The target is an ANR family transcriptional regulator from Enterobacterales, or possibly one domain of it: MIIKNNDSLLYIKTASNAVRLEKDGKYFDAAKAWSHACLLAQNRCNQIWCEHRSDFCFMQIKREKT

The starting design is an 87-residue minibinder: SRKEEIIREMRRLLEDFRREMKRRFGGNLSEEQEEILRHLEEVIDELEENIDQFSEEPLEEAKSTLARIMKKYFPLFEELERERRRQ

Predicted starting complex, target first:
Amino acid sequence: MIIKNNDSLLYIKTASNAVRLEKDGKYFDAAKAWSHACLLAQNRCNQIWCEHRSDFCFMQIKREKT
Amino acid sequence: SRKEEIIREMRRLLEDFRREMKRRFGGNLSEEQEEILRHLEEVIDELEENIDQFSEEPLEEAKSTLARIMKKYFPLFEELERERRRQ
């Protein structure tokens, strides 16, 4: 993850939680957490990263429900 | 202020989304669908509570991002509705 002009502690906490949830395979919760982090991100690189991870998690939810 | 106006606009986007989902899915949303909407509202509340930490431009981008996120949730709402009807 590339971080320039550091984001807030609020973002860091939320993104860390999203990483943990994704690694645990809890994709519904991870998608929510990545979306949360994306809304909090002020750094453009962080926004892009969170959006990509959110997209990945949404795809995993859809595959699980199929 | 402009930041406060952006927060109000984000709440309006979420309420428009909730209203559209209720219209599309027969007036009552499932518990999981409501949880998603509640989650988004809580994020907006958090932005408002910490509004001094955000400059105007990141908040405008957050509003745009919220719209994109709701579009991503739309297929999930459809799948959750299909799941409910299979009971």

The site is mostly helical, and the binder meets it with helices 2 and 3. Helix 2 runs past target Phe28, Lys32, His36 and Leu40 toward Gln42 in a loop. Helix 3 covers target Ser35, Cys38 and Phe58 and forms salt bridges with target Glu51, Asp55 and Lys65. Both helices touch target Leu39.

All structures and changes in binding described here are computed, not measured. Each variant is made from, and compared with, the best design so far, called the incumbent. Residues are the binder's unless marked as the target's.

What's the binding outcome of Glu35→Phe?

Prediction: A large reduction. Glu35, on helix 2, forms a salt bridge with target Lys32, although it also lies near the like charge of target Asp29. Phenylalanine removes both attraction and repulsion. The variant cannot be placed reliably on the target, so it is only an inference that the salt bridge matters more.

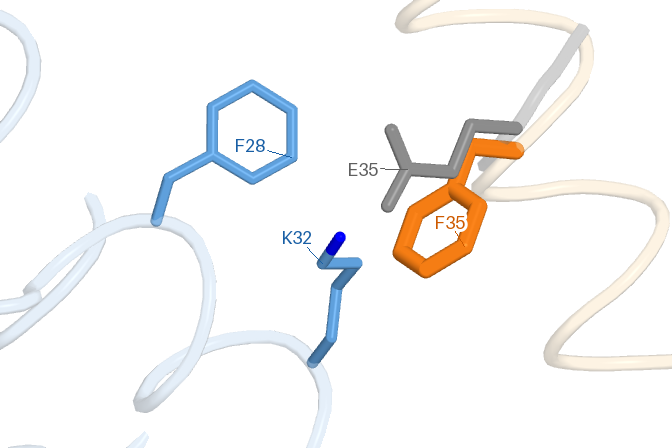
Glu35→Phe beside target Phe28 and Lys32, with the old side chain gray, the new one orange and target residues blue. Each close-up shows one of several predicted models, with close polar atoms joined by dashes; the text counts only contacts that most of the models share.

How would you characterise the impact of Glu46→Ser + Arg68→Met on the bound state?

Prediction: It is strongly destabilised. Glu46, on helix 2, touches target Leu10 and hydrogen-bonds to target His36, while Arg68, on helix 3, pairs with target Glu51. The new arrangement is uncertain. Serine may be too short and methionine lacks the charge, but neither can be blamed separately.

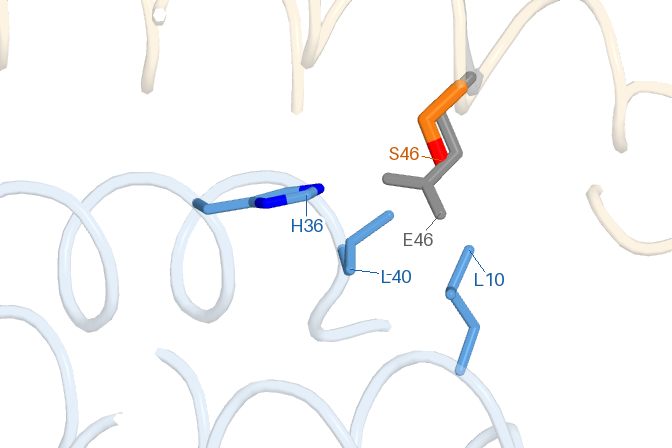
Glu46→Ser with target Leu10, His36 and Leu40.

Is the Val43→Leu + Ala62→Tyr variant expected to keep, gain or lose binding?

Prediction: Likely to lose a great deal. Val43, on helix 2, rests against target His36 and Leu39, and Ala62, on helix 3, grazes the same leucine. Both replacements are larger and may crowd this spot, though no dependable model of the complex emerges to show it.

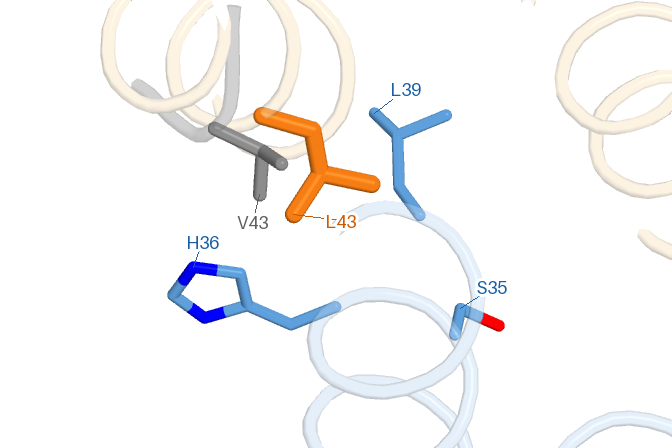
Val43→Leu with target Ser35, His36 and Leu39.

How does Ile69→Met change affinity for the target?

Prediction: Probably lowers it. Ile69, on helix 3, lies against target Ser35 and Leu39. Methionine is also hydrophobic, but its flexible chain may fit less snugly than branched isoleucine. Its own contacts cannot be assigned with confidence.

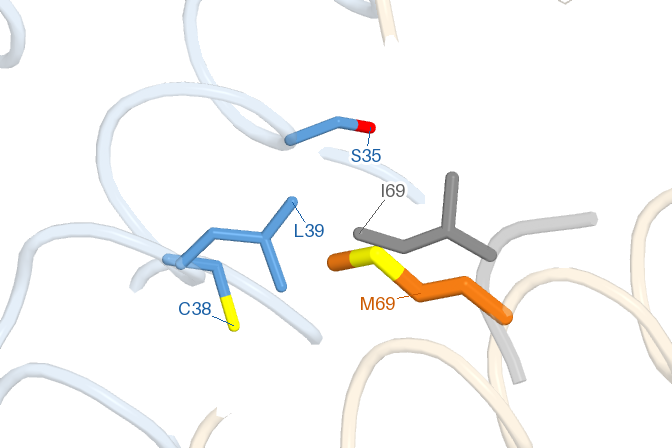
Ile69→Met with target Ser35, Cys38 and Leu39.

Does the His39→Tyr variant retain, exceed or fall short of the incumbent's binding?

Prediction: It falls far short. His39, on helix 2, sits against target Lys32 and His36 and hydrogen-bonds to that lysine's backbone. The longer tyrosine may be unable to make this bond in the same space, but how the variant would dock is unclear.

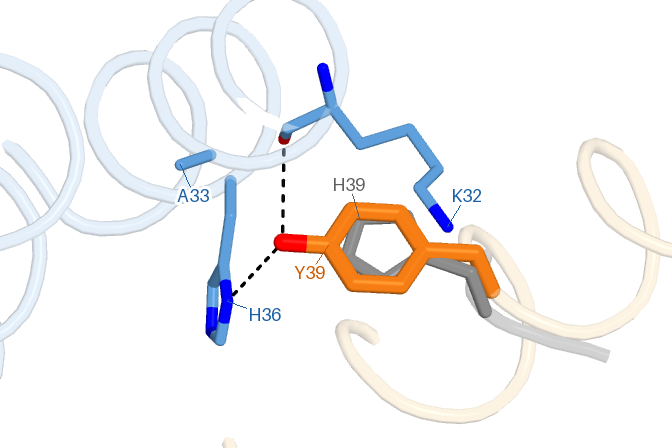
His39→Tyr with target Lys32, Ala33 and His36.

What's the binding outcome of Val43→Ala?

Prediction: An improvement, and this variant becomes the incumbent. Valine touches target His36 and Leu39, whereas alanine keeps only the histidine. Elsewhere, His39 gains a hydrogen bond to target His36, Phe54 reaches target Leu10, and Ala62 settles against target Leu39. A smaller side chain may let the helices seat more closely, which would also fit the loss in the variant carrying Leu43.

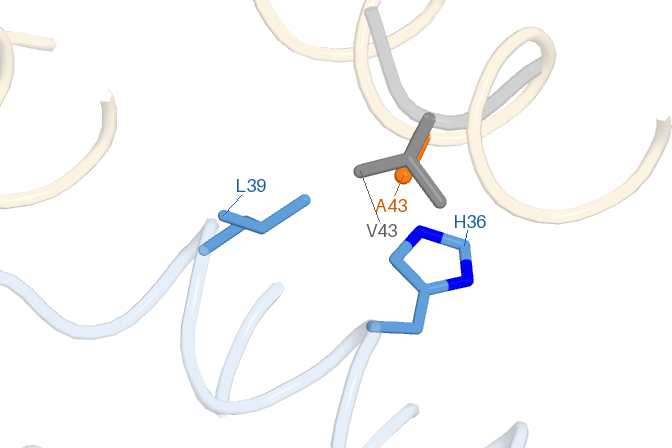
Val43→Ala with target His36 and Leu39.

What impact does Thr65→Arg have on the bound state?

Prediction: It is destabilised. Thr65, on helix 3, contacts target Cys38 and Leu39. Arginine leaves the leucine, lies along target Cys38 and Gln47, and hydrogen-bonds to that glutamine and to the backbone of target Cys38 and Ala41. These added bonds do not explain the loss.

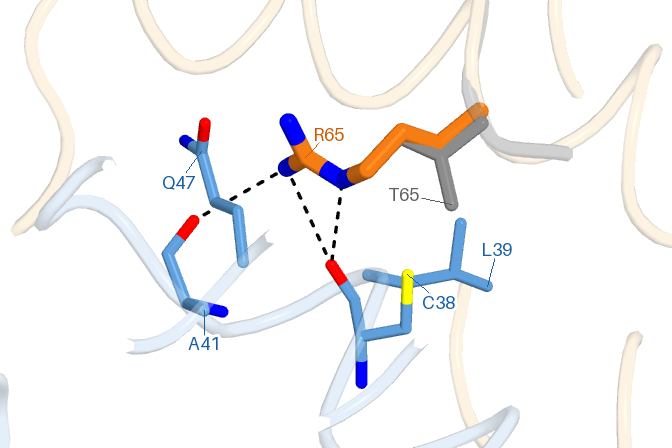
Thr65→Arg with target Cys38, Leu39, Ala41 and Gln47.

Should the Tyr73→Trp variant be expected to keep, gain or lose binding?

Prediction: Likely to gain a great deal, and Trp73 joins Ala43 in the incumbent. Tyr73, on helix 3, hydrogen-bonds to target Ser35 and touches target Phe58. Tryptophan keeps both interactions and also reaches target Phe28, Ala31 and Lys32. Its broader ring probably fills this largely nonpolar patch better while still offering a hydrogen-bond donor. Nearby contacts shift too: Ala43 now meets target Leu39, Ile69 trades that leucine for target Cys38, and His39 loses its bond to the backbone of target Lys32.

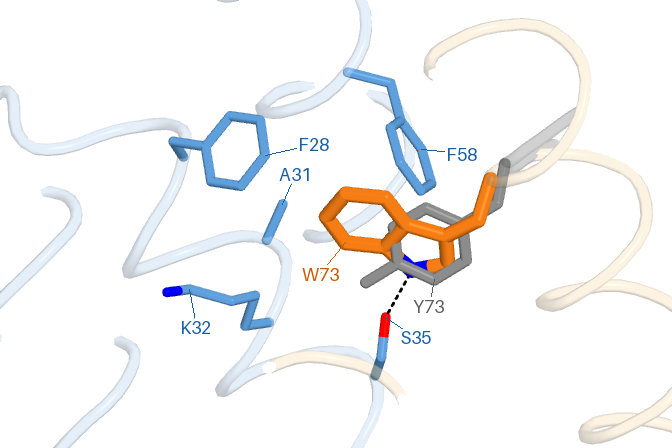
Tyr73→Trp with target Phe28, Ala31, Lys32, Ser35 and Phe58.

With Trp73 in place, how does Thr65→Arg change affinity?

Prediction: Probably lowers it sharply. Arginine again exchanges threonine's contact with target Leu39 for hydrogen bonds to target Cys38, Ala41 and Gln47. Glu61 switches from resting on target Gln47 to hydrogen-bonding with it, Ile69 moves back from target Cys38 to Leu39, and Leu80 leaves target Lys65. Nothing here clearly accounts for so large a drop.

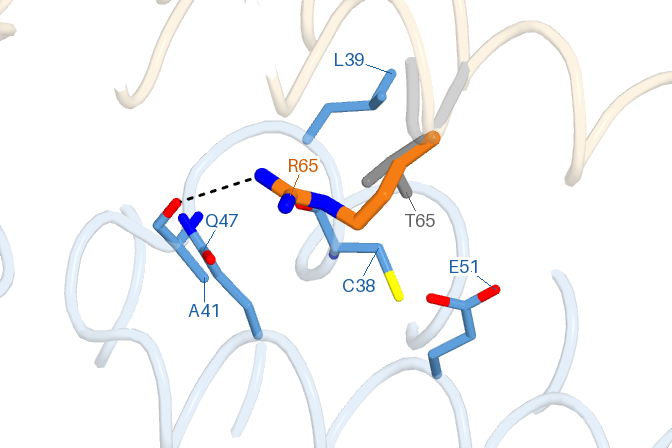
Thr65→Arg with target Cys38, Leu39, Ala41, Gln47 and Glu51.

Does the Glu32→Asp variant retain, exceed or fall short of the incumbent's binding?

Prediction: It roughly retains it, and the incumbent stays. The shorter acid on helix 2 still touches target Phe28 and adds a salt bridge with target Lys32, while Ser55 loses a backbone hydrogen bond to target Gln42. The gain and loss may cancel.

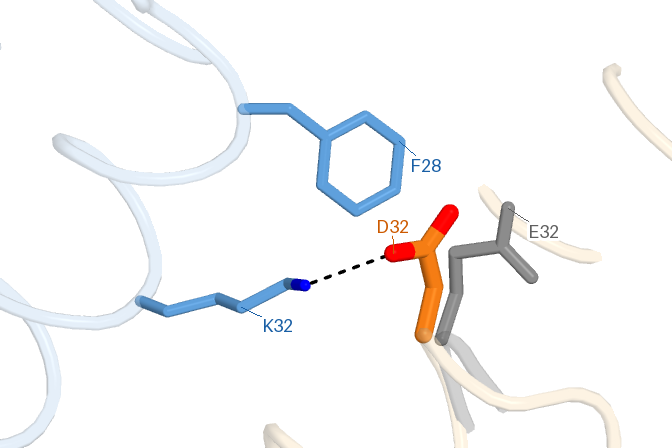
Glu32→Asp with target Phe28 and Lys32.

What's the binding outcome of Gln53→Glu?

Prediction: No meaningful shift, so the mutation is not kept. At the end of helix 2, either residue makes a backbone hydrogen bond to target Gln42, which probably depends little on the side chain's charge.

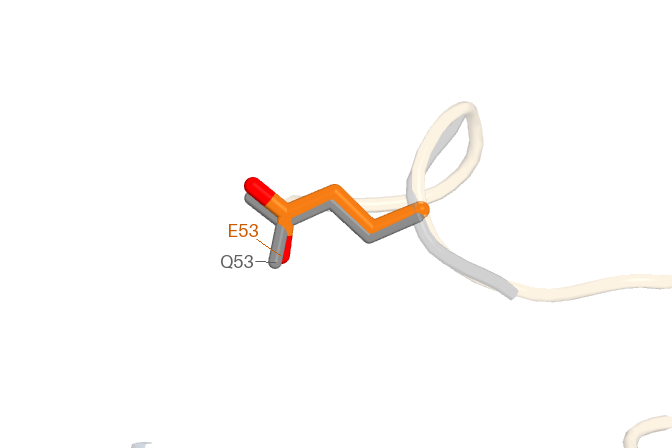
Gln53→Glu, with no target residue near enough to be drawn.

How would you characterise the effect of Met10→Trp on the bound state?

Prediction: It is greatly destabilised. Position 10 is on helix 1, and both residues only brush target Leu39. Yet Gln53 loses its backbone bond to target Gln42, Glu61 comes away from target Gln47, and Ala62 from target Leu39. The bulky ring may act indirectly, disturbing the helices that form the binding face.

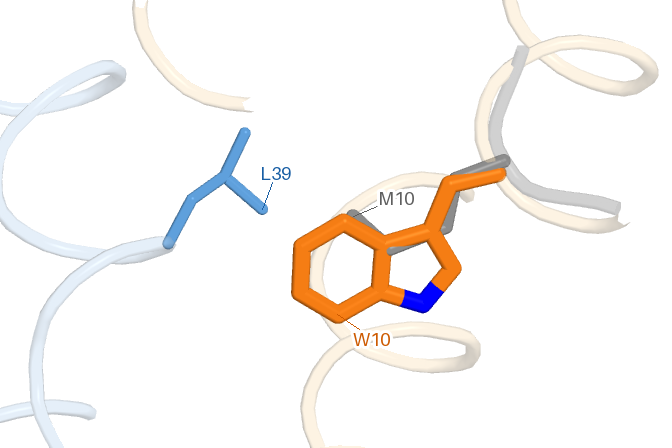
Met10→Trp with target Leu39.

Is the Pro58→Glu + Thr65→Arg variant expected to keep, gain or lose binding?

Prediction: Likely to gain, and both mutations enter the incumbent. Early in helix 3, Pro58 simply rests on target Gln42, whereas glutamate also hydrogen-bonds to it. Arg65 makes its earlier bonds and adds another to the backbone of target Leu39, and Glu79 gains a salt bridge with target Lys62. Arginine alone fares badly on the same incumbent, so Glu58 makes the difference in its presence, perhaps by repositioning the helix. Whether Glu58 would help alone is unknown.

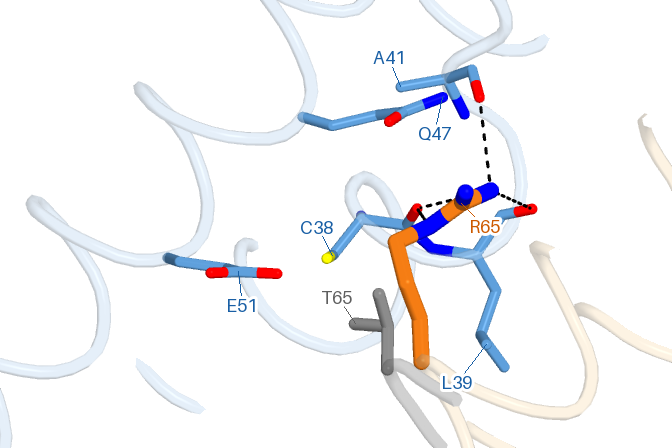
Thr65→Arg among target Cys38, Leu39, Ala41, Gln47 and Glu51.

How does Phe54→Tyr + Arg65→Thr change affinity for the target?

Prediction: Probably leaves it about the same, and neither mutation is kept. Phe54, in a loop, touches target Leu10 and Gln42. Tyrosine keeps the glutamine but moves to target Leu40, hydrogen-bonding to its backbone. Threonine gives up arginine's hydrogen bonds and sits against target Cys38 and Leu39. The mutations may offset each other, or each may matter little here.

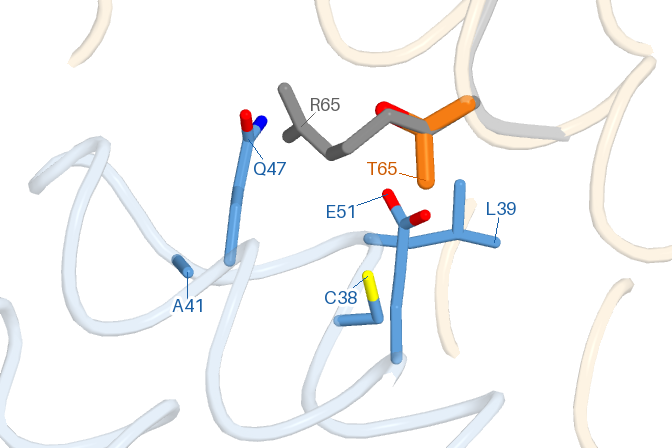
Arg65→Thr with target Cys38, Leu39, Ala41, Gln47 and Glu51.

Does the Phe77→His variant match, exceed or fall short of the incumbent's binding?

Prediction: It falls short by a wide margin. Phe77, on helix 3, lies against target Phe28, which histidine hardly reaches. Arg65 also loses contacts with target Cys38 and Leu39. A smaller, more polar ring probably covers the target's aromatic patch poorly.

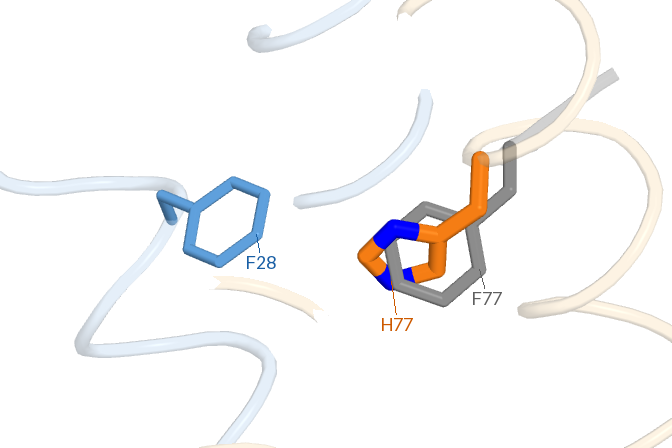
Phe77→His with target Phe28.

What's the binding outcome of Trp73→Ile?

Prediction: A large reduction. Isoleucine still touches target Phe58 but loses target Phe28, Ala31 and Lys32, along with the hydrogen bond to target Ser35. A salt bridge gained between Lys72 and target Glu51 does not compensate. Together with the tyrosine result, this suggests that the position suits a broad ring with a hydrogen-bond donor.

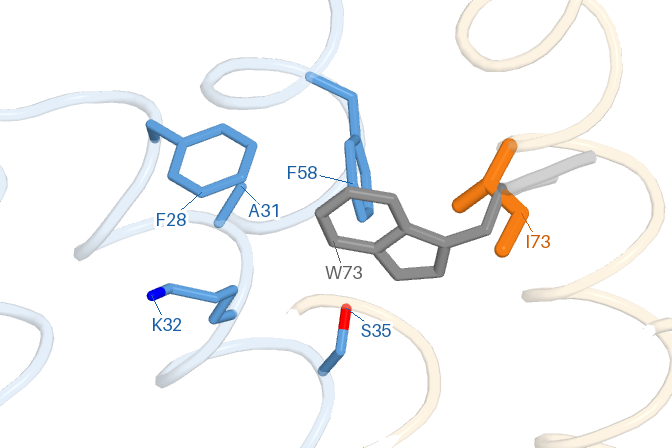
Trp73→Ile with target Phe28, Ala31, Lys32, Ser35 and Phe58.

The best design overall carries Val43→Ala + Pro58→Glu + Thr65→Arg + Tyr73→Trp. It is predicted to bind far better than the start, and its interface is modelled with confidence.

Its sequence is: SRKEEIIREMRRLLEDFRREMKRRFGGNLSEEQEEILRHLEEAIDELEENIDQFSEEELEEAKSRLARIMKKWFPLFEELERERRRQ

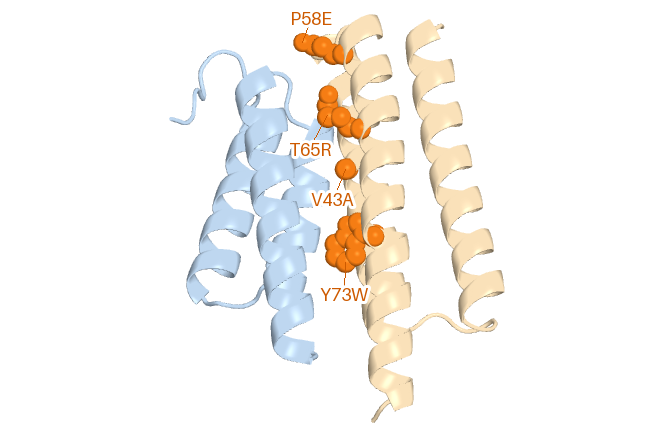
The final complex, with the target pale blue, the binder pale orange and side chains that differ from the start as orange spheres.

What does this target want from a binder?

The predictions favor large aromatic side chains over target Phe28 and Phe58: tryptophan at 73, which also bonds to target Ser35, and phenylalanine at 77. Around target His36 and Leu39 they favor a compact fit, with alanine at 43, histidine at 39 and isoleucine at 69. Near the target's Gln42 loop they favor Glu58 and Arg65 together, though threonine at 65 does about as well alongside Glu58 and Tyr54.

They also favor keeping Glu35 opposite target Lys32, and keeping Glu46 and Arg68, tested only jointly, opposite target His36 and Glu51. Positions 32 and 53 tolerate conservative changes. The predictions argue against extra bulk at 10, at 39, or at 43 and 62 together, against smaller side chains at 73 or 77, and against Arg65 while proline remains at 58, however attractive its hydrogen bonds look.